Designing a nanobody against a T9SS type A sorting domain

A leucine in an otherwise largely acidic, polar stretch of loop marks this site on a T9SS type A sorting domain-containing protein from the Bacteroidota/Chlorobiota group. All structures and binding effects described here are computed predictions, and none is measured.

Target sequence: MLSGDKIKFRATITDTSIFYNTAHYPDAGWVVMNVLPPILNVEEENLLSFYELAQNFPNPFNPTTKIKYQLPEPVFVTIKVYDVLGNEIETLVNEERDAGSYKIDFNGLELTSGIYYYRITAGNFSQTKKMILLK

Starting nanobody: QVQLVETGGGSVQAGDSLTLSCAASERIDSFNDIGWYRQVPGKEREPVAALSVFFDSTNYADSVEGRFTISRDNAKNTMYLRMSSLKPEDTAVYYCAANTKVLRRGRYQYWGQGTQVTVSS

The predicted pose of the binder on its target:
Amino acid sequence: MLSGDKIKFRATITDTSIFYNTAHYPDAGWVVMNVLPPILNVEEENLLSFYELAQNFPNPFNPTTKIKYQLPEPVFVTIKVYDVLGNEIETLVNEERDAGSYKIDFNGLELTSGIYYYRITAGNFSQTKKMILLK
Amino acid sequence: QVQLVETGGGSVQAGDSLTLSCAASERIDSFNDIGWYRQVPGKEREPVAALSVFFDSTNYADSVEGRFTISRDNAKNTMYLRMSSLKPEDTAVYYCAANTKVLRRGRYQYWGQGTQVTVSS
């Protein structure tokens, strides 16, 4: 519990005797643990996006598209493209990135028309989206 | 430094509509997110509506979805909250907010001073 300004910790062993005056700590003070009701860290409904991987646009695309994503904090980010068999086609991002909003241009010129997937991994966040190349 | 100024608050009857405006000292299209919050005295500020400029998308609190609309006019450097079908429960001080870049856990960098909306039965 937080009461007022702060939590203080100091263990004090108090002698109990038949006669107690106010037993003092030396001027070093007391362990003061103020227990406030927990601030419920209810996942506050938040209308802003934190981690996000957007659907590519345009979709379907020919042969280029943009992929947007957003990070709320510095994190190592991997974004990869896969075909329908799960084969990795390309790595778009594989590096530490600061908090921010990002765009990637993706060019499917060398690929055949079909369905592809792109997946972000950023810390504990992971999301996969489908994109459709239609030449 | 971005300054935000709300206008358009006032007293109305239940069922009425009201549009709040928030003038920004910088271009709206340079922001990442814009939004509206409200606060009833003695309670914590709560989100009402948000618009991601980056994703060009909107989100609303459940209590106002279908009744409120967040929007912007880049030419006027102004964002809006159109409130329709107002209820007494919508009585609060309304704040506009913005950020120019993503901040941790959906925090906004800049806040207006607030405008009072009062809805009578």

Numbering runs sequentially along each chain and follows no antibody scheme. The leucine is target L48, which the starting binder touches with D33 and Y108, while binder F54 and F55 lie against the neighbouring strands. Each mutant is compared with the parent sequence, meaning the best design so far.

1. Q: What do G106D and R107L do in CDR3?
A: The predicted effect is negative, so the parent sequence stays. Binder G106 only grazes target N46, L48 and F50, and binder R107 has no steady partner. The mutant cannot be placed reliably. Aspartate may sit poorly near the acidic loop, but the edits are not tested separately.

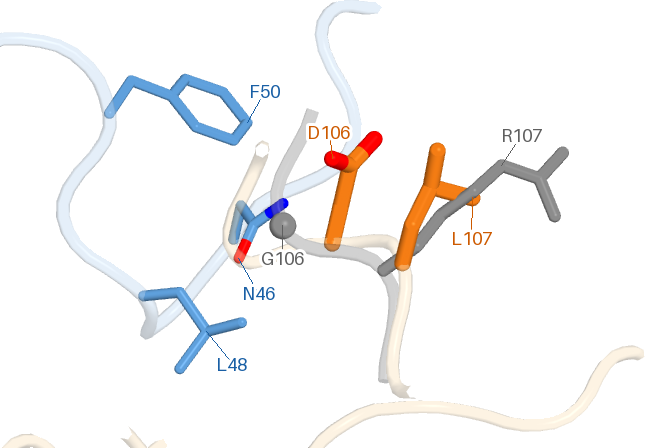
G106D and R107L near target N46, L48 and F50, with old side chains gray, new ones orange and target residues blue. The close-ups each come from a single predicted structure, whose polar contacts are dashed; only those that persist from model to model count as bonds in the text.

2. Q: How does CDR3 respond to V102P and Y108F?
A: Together they have a positive predicted effect, and both enter the parent sequence. Binder P102 keeps valine's contacts with target Q70 and G100, exchanging P72 for L71. Binder F108 rests on target L48 as tyrosine did, while binder R105 leaves target F50. Proline may stiffen the loop and phenylalanine may suit the leucine, though neither can be credited alone.

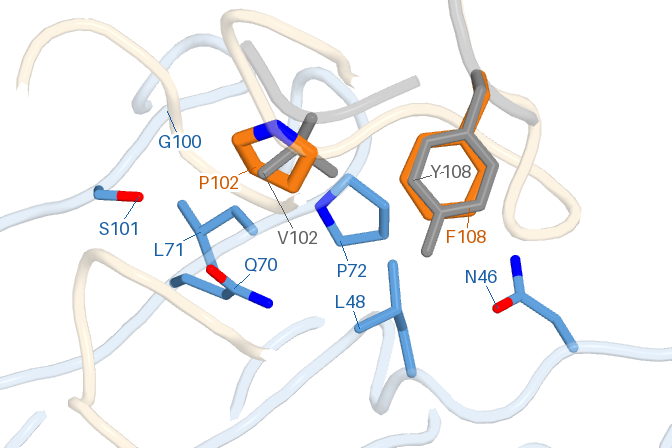
V102P and Y108F with target L48, Q70, L71, P72 and G100.

3. Q: What follows from F55Y in CDR2 with F108N in CDR3?
A: The predicted effect is strongly negative. In the parent sequence, binder F55 covers target E52, A54 and K68 through Q70, and binder F108 covers target L48. No dependable pose emerges. Both edits add polarity at packing positions, and either could be responsible.

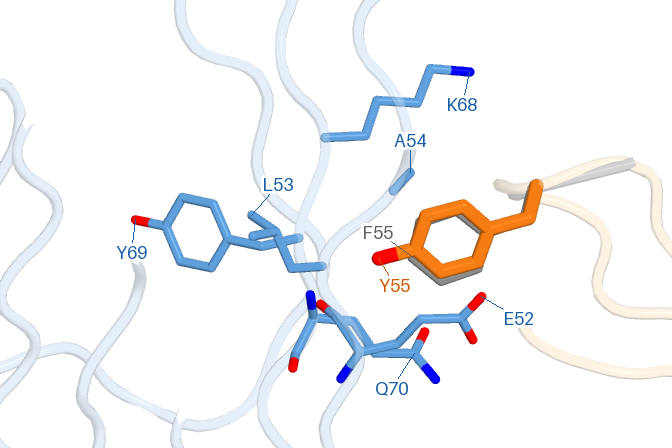
F55Y beside target E52, A54, K68, Y69 and Q70.

4. Q: How do F54G in CDR2 and F108L in CDR3 fare?
A: This mutant shows a large negative predicted effect. Binder F54 lies against target K68, S101, Y102 and K103, with a backbone hydrogen bond to K68. Glycine removes that ring, and leucine replaces the one on target L48. Lost packing plausibly explains why the model finds no convincing complex.

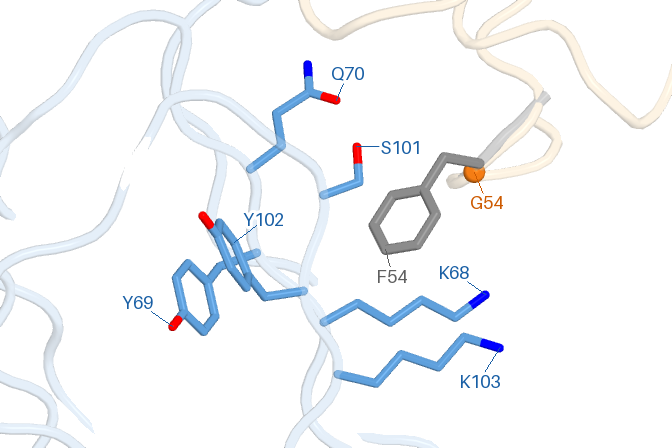
F54G beside target K68, S101, Y102 and K103.

5. Q: What happens with A50S and F54Q in CDR2?
A: The predicted effect is sharply negative, and the pose is uncertain. Binder A50 nestles against target L47 and L48, where serine would bring a hydroxyl to nonpolar surface. Glutamine at binder position 54 lacks a flat face for the target's lysine stems. Both changes may contribute.

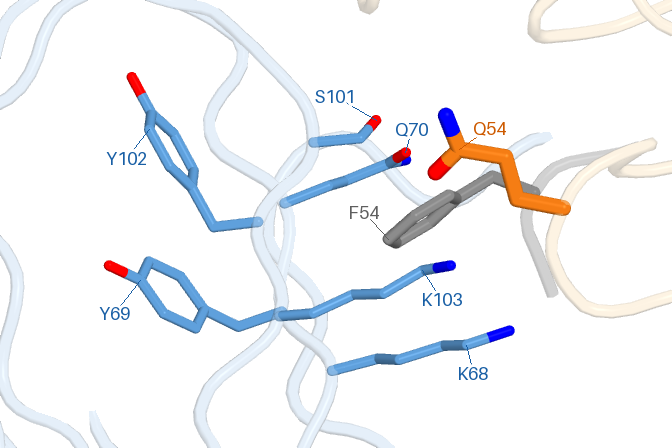
F54Q beside target K68, S101, Y102 and K103.

6. Q: And F54Q with N59Y, also in CDR2?
A: Again the predicted effect is heavily negative. Binder N59 touches target L47 and hydrogen-bonds to its backbone, an arrangement that bulky tyrosine might disrupt. With binder F54 also gone and no trustworthy pose, the tyrosine's own effect is unknown.

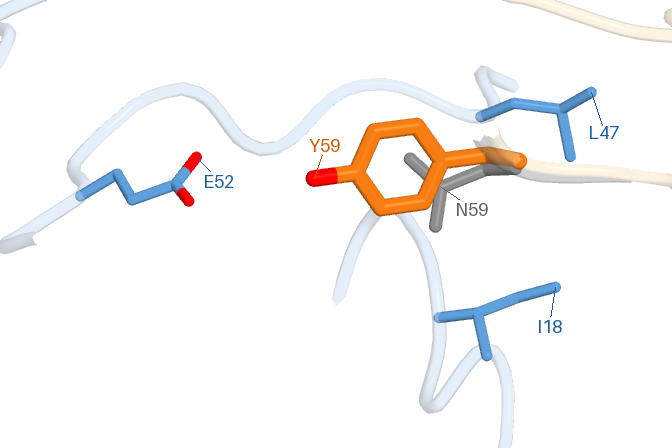
N59Y near target I18, L47 and E52.

7. Q: What comes of F54L in CDR2 with G106M in CDR3?
A: A strongly negative predicted effect, with no settled pose. Leucine keeps binder position 54 hydrophobic but offers the target strands no ring. Binder G106 now makes a backbone hydrogen bond to target N46 in the parent sequence, and methionine could hinder that close approach.

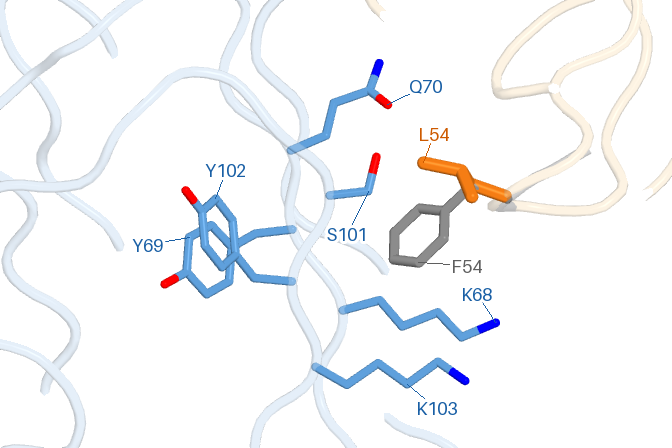
F54L beside target K68, S101, Y102 and K103.

8. Q: What does S57R do in CDR2?
A: Its predicted effect is positive, and it joins the parent sequence. Binder S57 has no lasting contact, whereas the longer, positively charged arginine forms a salt bridge with target E52. That pairing probably outweighs the contact lost between binder F55 and target Y69.

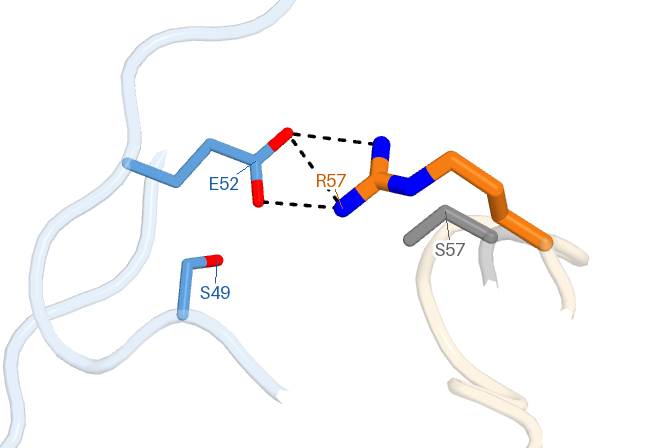
S57R with target S49 and E52.

9. Q: How does D33E in CDR1 fare?
A: The predicted effect is very negative. Binder D33 sits against target L48, and the glutamate mutant has no reliable placement. The charge is unchanged, so the extra methylene may be the difficulty, although the contacts do not show how.

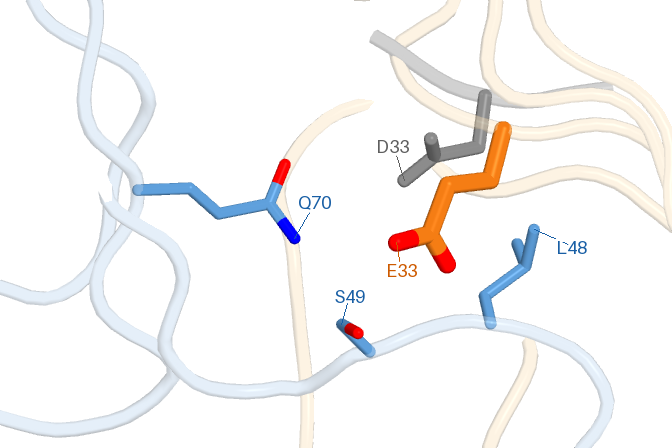
D33E near target L48, S49 and Q70.

10. Q: What about N32Y and D33N in CDR1?
A: For this pair the predicted effect is strongly negative, leaving the pose unresolved. Binder N32 hydrogen-bonds to target Q70 and S101, a geometry tyrosine is unlikely to reproduce. D33N keeps the size but removes the charge beside target L48, and its share is unclear.

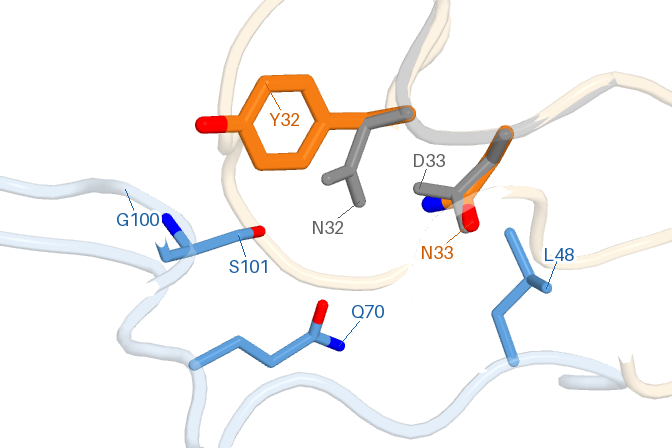
N32Y and D33N near target L48, Q70 and S101.

11. Q: What results from N32I in CDR1 with F54L in CDR2?
A: The predicted effect is negative by a wide margin, with no credible complex. Isoleucine's side chain cannot hydrogen-bond to target Q70 or S101, and leucine again removes the ring from target K68 through K103's strand pair. Two adjacent sets of contacts are probably disturbed at once.

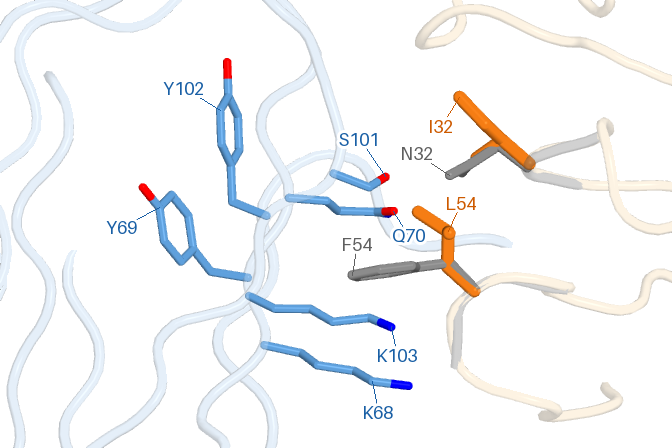
F54L and N32I near target K68, Q70, S101 and K103.

12. Q: How do N99S and L103W change CDR3?
A: The predicted effect is positive, and the parent sequence takes both. Binder position 99 makes no steady contact either way. Binder L103 merely brushes target F50 and P72, whereas the broader W103 settles on target A99. The pose shifts: binder R104 meets target F50, binder R107 contacts target L48 and hydrogen-bonds to the S49 backbone, and binder P102 leaves target L71. Tryptophan may drive this, but serine could also reshape the loop.

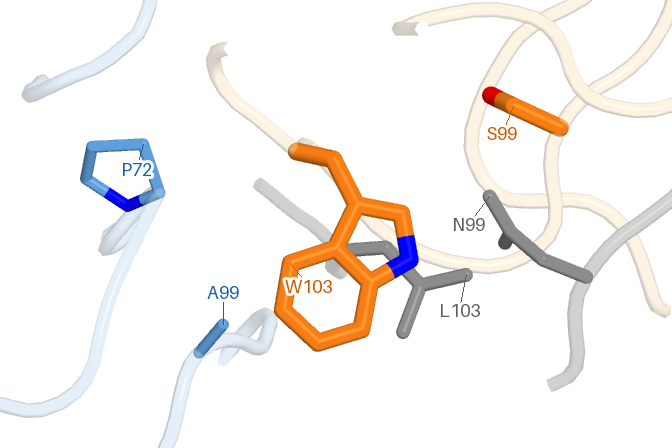
L103W and N99S with target P72 and A99.

13. Q: What does F55L do in CDR2?
A: It has a large negative predicted effect. Leucine keeps target E52 and Q70 and gains F50, but loses A54 and K68. The binder shifts, and new contacts, including a salt bridge from its R45 to target E44, do not compensate. Binder N32 and P102 lose target Q70, and binder R104 loses target F50. The phenyl ring seems to hold the binder in register.

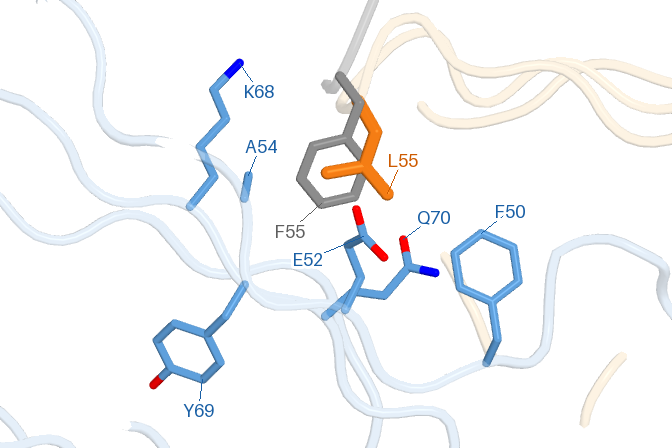
F55L with target F50, E52, A54, K68 and Q70.

14. Q: What follows from D33E in CDR1 with W103P in CDR3?
A: The predicted effect is deeply negative. Binder E33 still touches target L48, but P103 only skims target A99 and its surroundings. In the shifted pose, binder R45 again pairs with target E44, while binder N32 loses both hydrogen bonds and binder P102 leaves target Q70. D33E already fares poorly alone, so proline's share is uncertain.

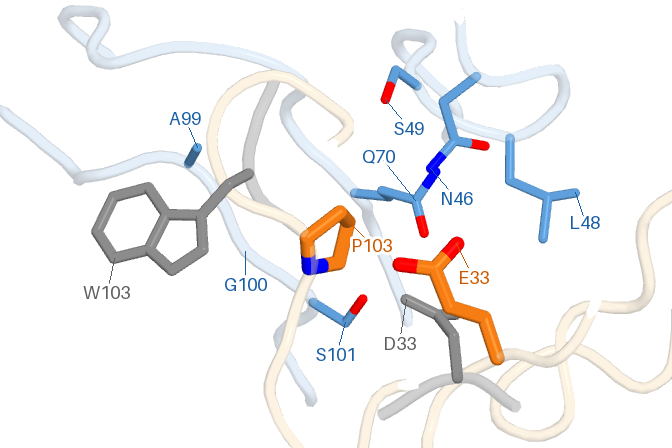
W103P and D33E near target L48, Q70, A99 and S101.

15. Q: What does the reversion P102V do in CDR3?
A: Its predicted effect is strongly negative. Binder P102 rests on target Q70 and G100, and with valine no firm pose is found. Valine makes both contacts in the starting design, so the edited loop may have come to depend on proline's rigidity.

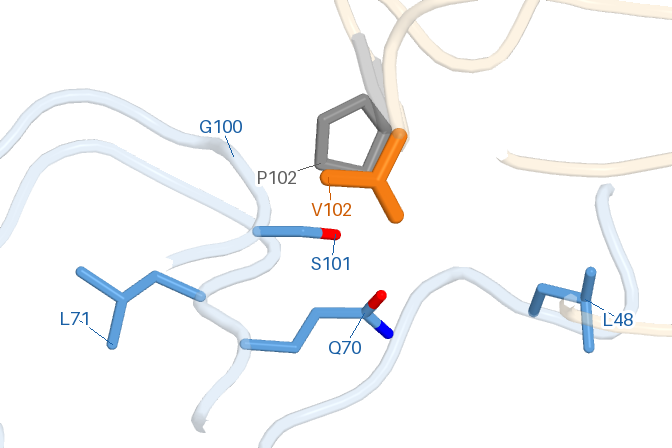
P102V near target Q70, L71 and G100.

The best design is mutant 12, which carries S57R, N99S, V102P, L103W and Y108F. It is predicted to be far better than the start, with a confidently modelled interface.

Final nanobody: QVQLVETGGGSVQAGDSLTLSCAASERIDSFNDIGWYRQVPGKEREPVAALSVFFDRTNYADSVEGRFTISRDNAKNTMYLRMSSLKPEDTAVYYCAASTKPWRRGRFQYWGQGTQVTVSS

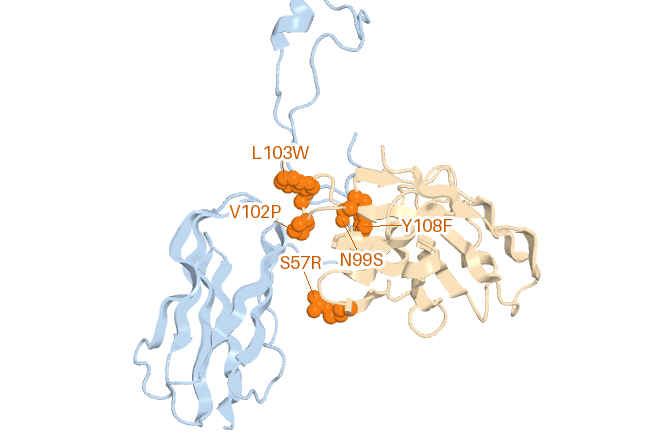
The final complex, with the target pale blue, the binder pale orange and side chains that differ from the start as orange spheres.

What does this target want? On its strands, the predictions favor phenylalanine at binder positions 54 and 55, a small hydrogen-bonding N32 facing target Q70 and S101, and a rigid P102 beside target G100. The evidence is most direct for F55 and P102, since F54 and N32 change only in pairs.

Around target L47 and L48, they favor keeping binder P47, A50 and F108 for nonpolar packing, a short D33, and N59 for its bond to the target backbone. At the edges, the favored design sets W103 on target A99 and pairs R57 and R104 with target E52 and E73.

The predictions disfavor mutants that remove the binder's interface rings, make its packing positions more polar, lengthen D33, or replace N32 or G106 with something bulkier.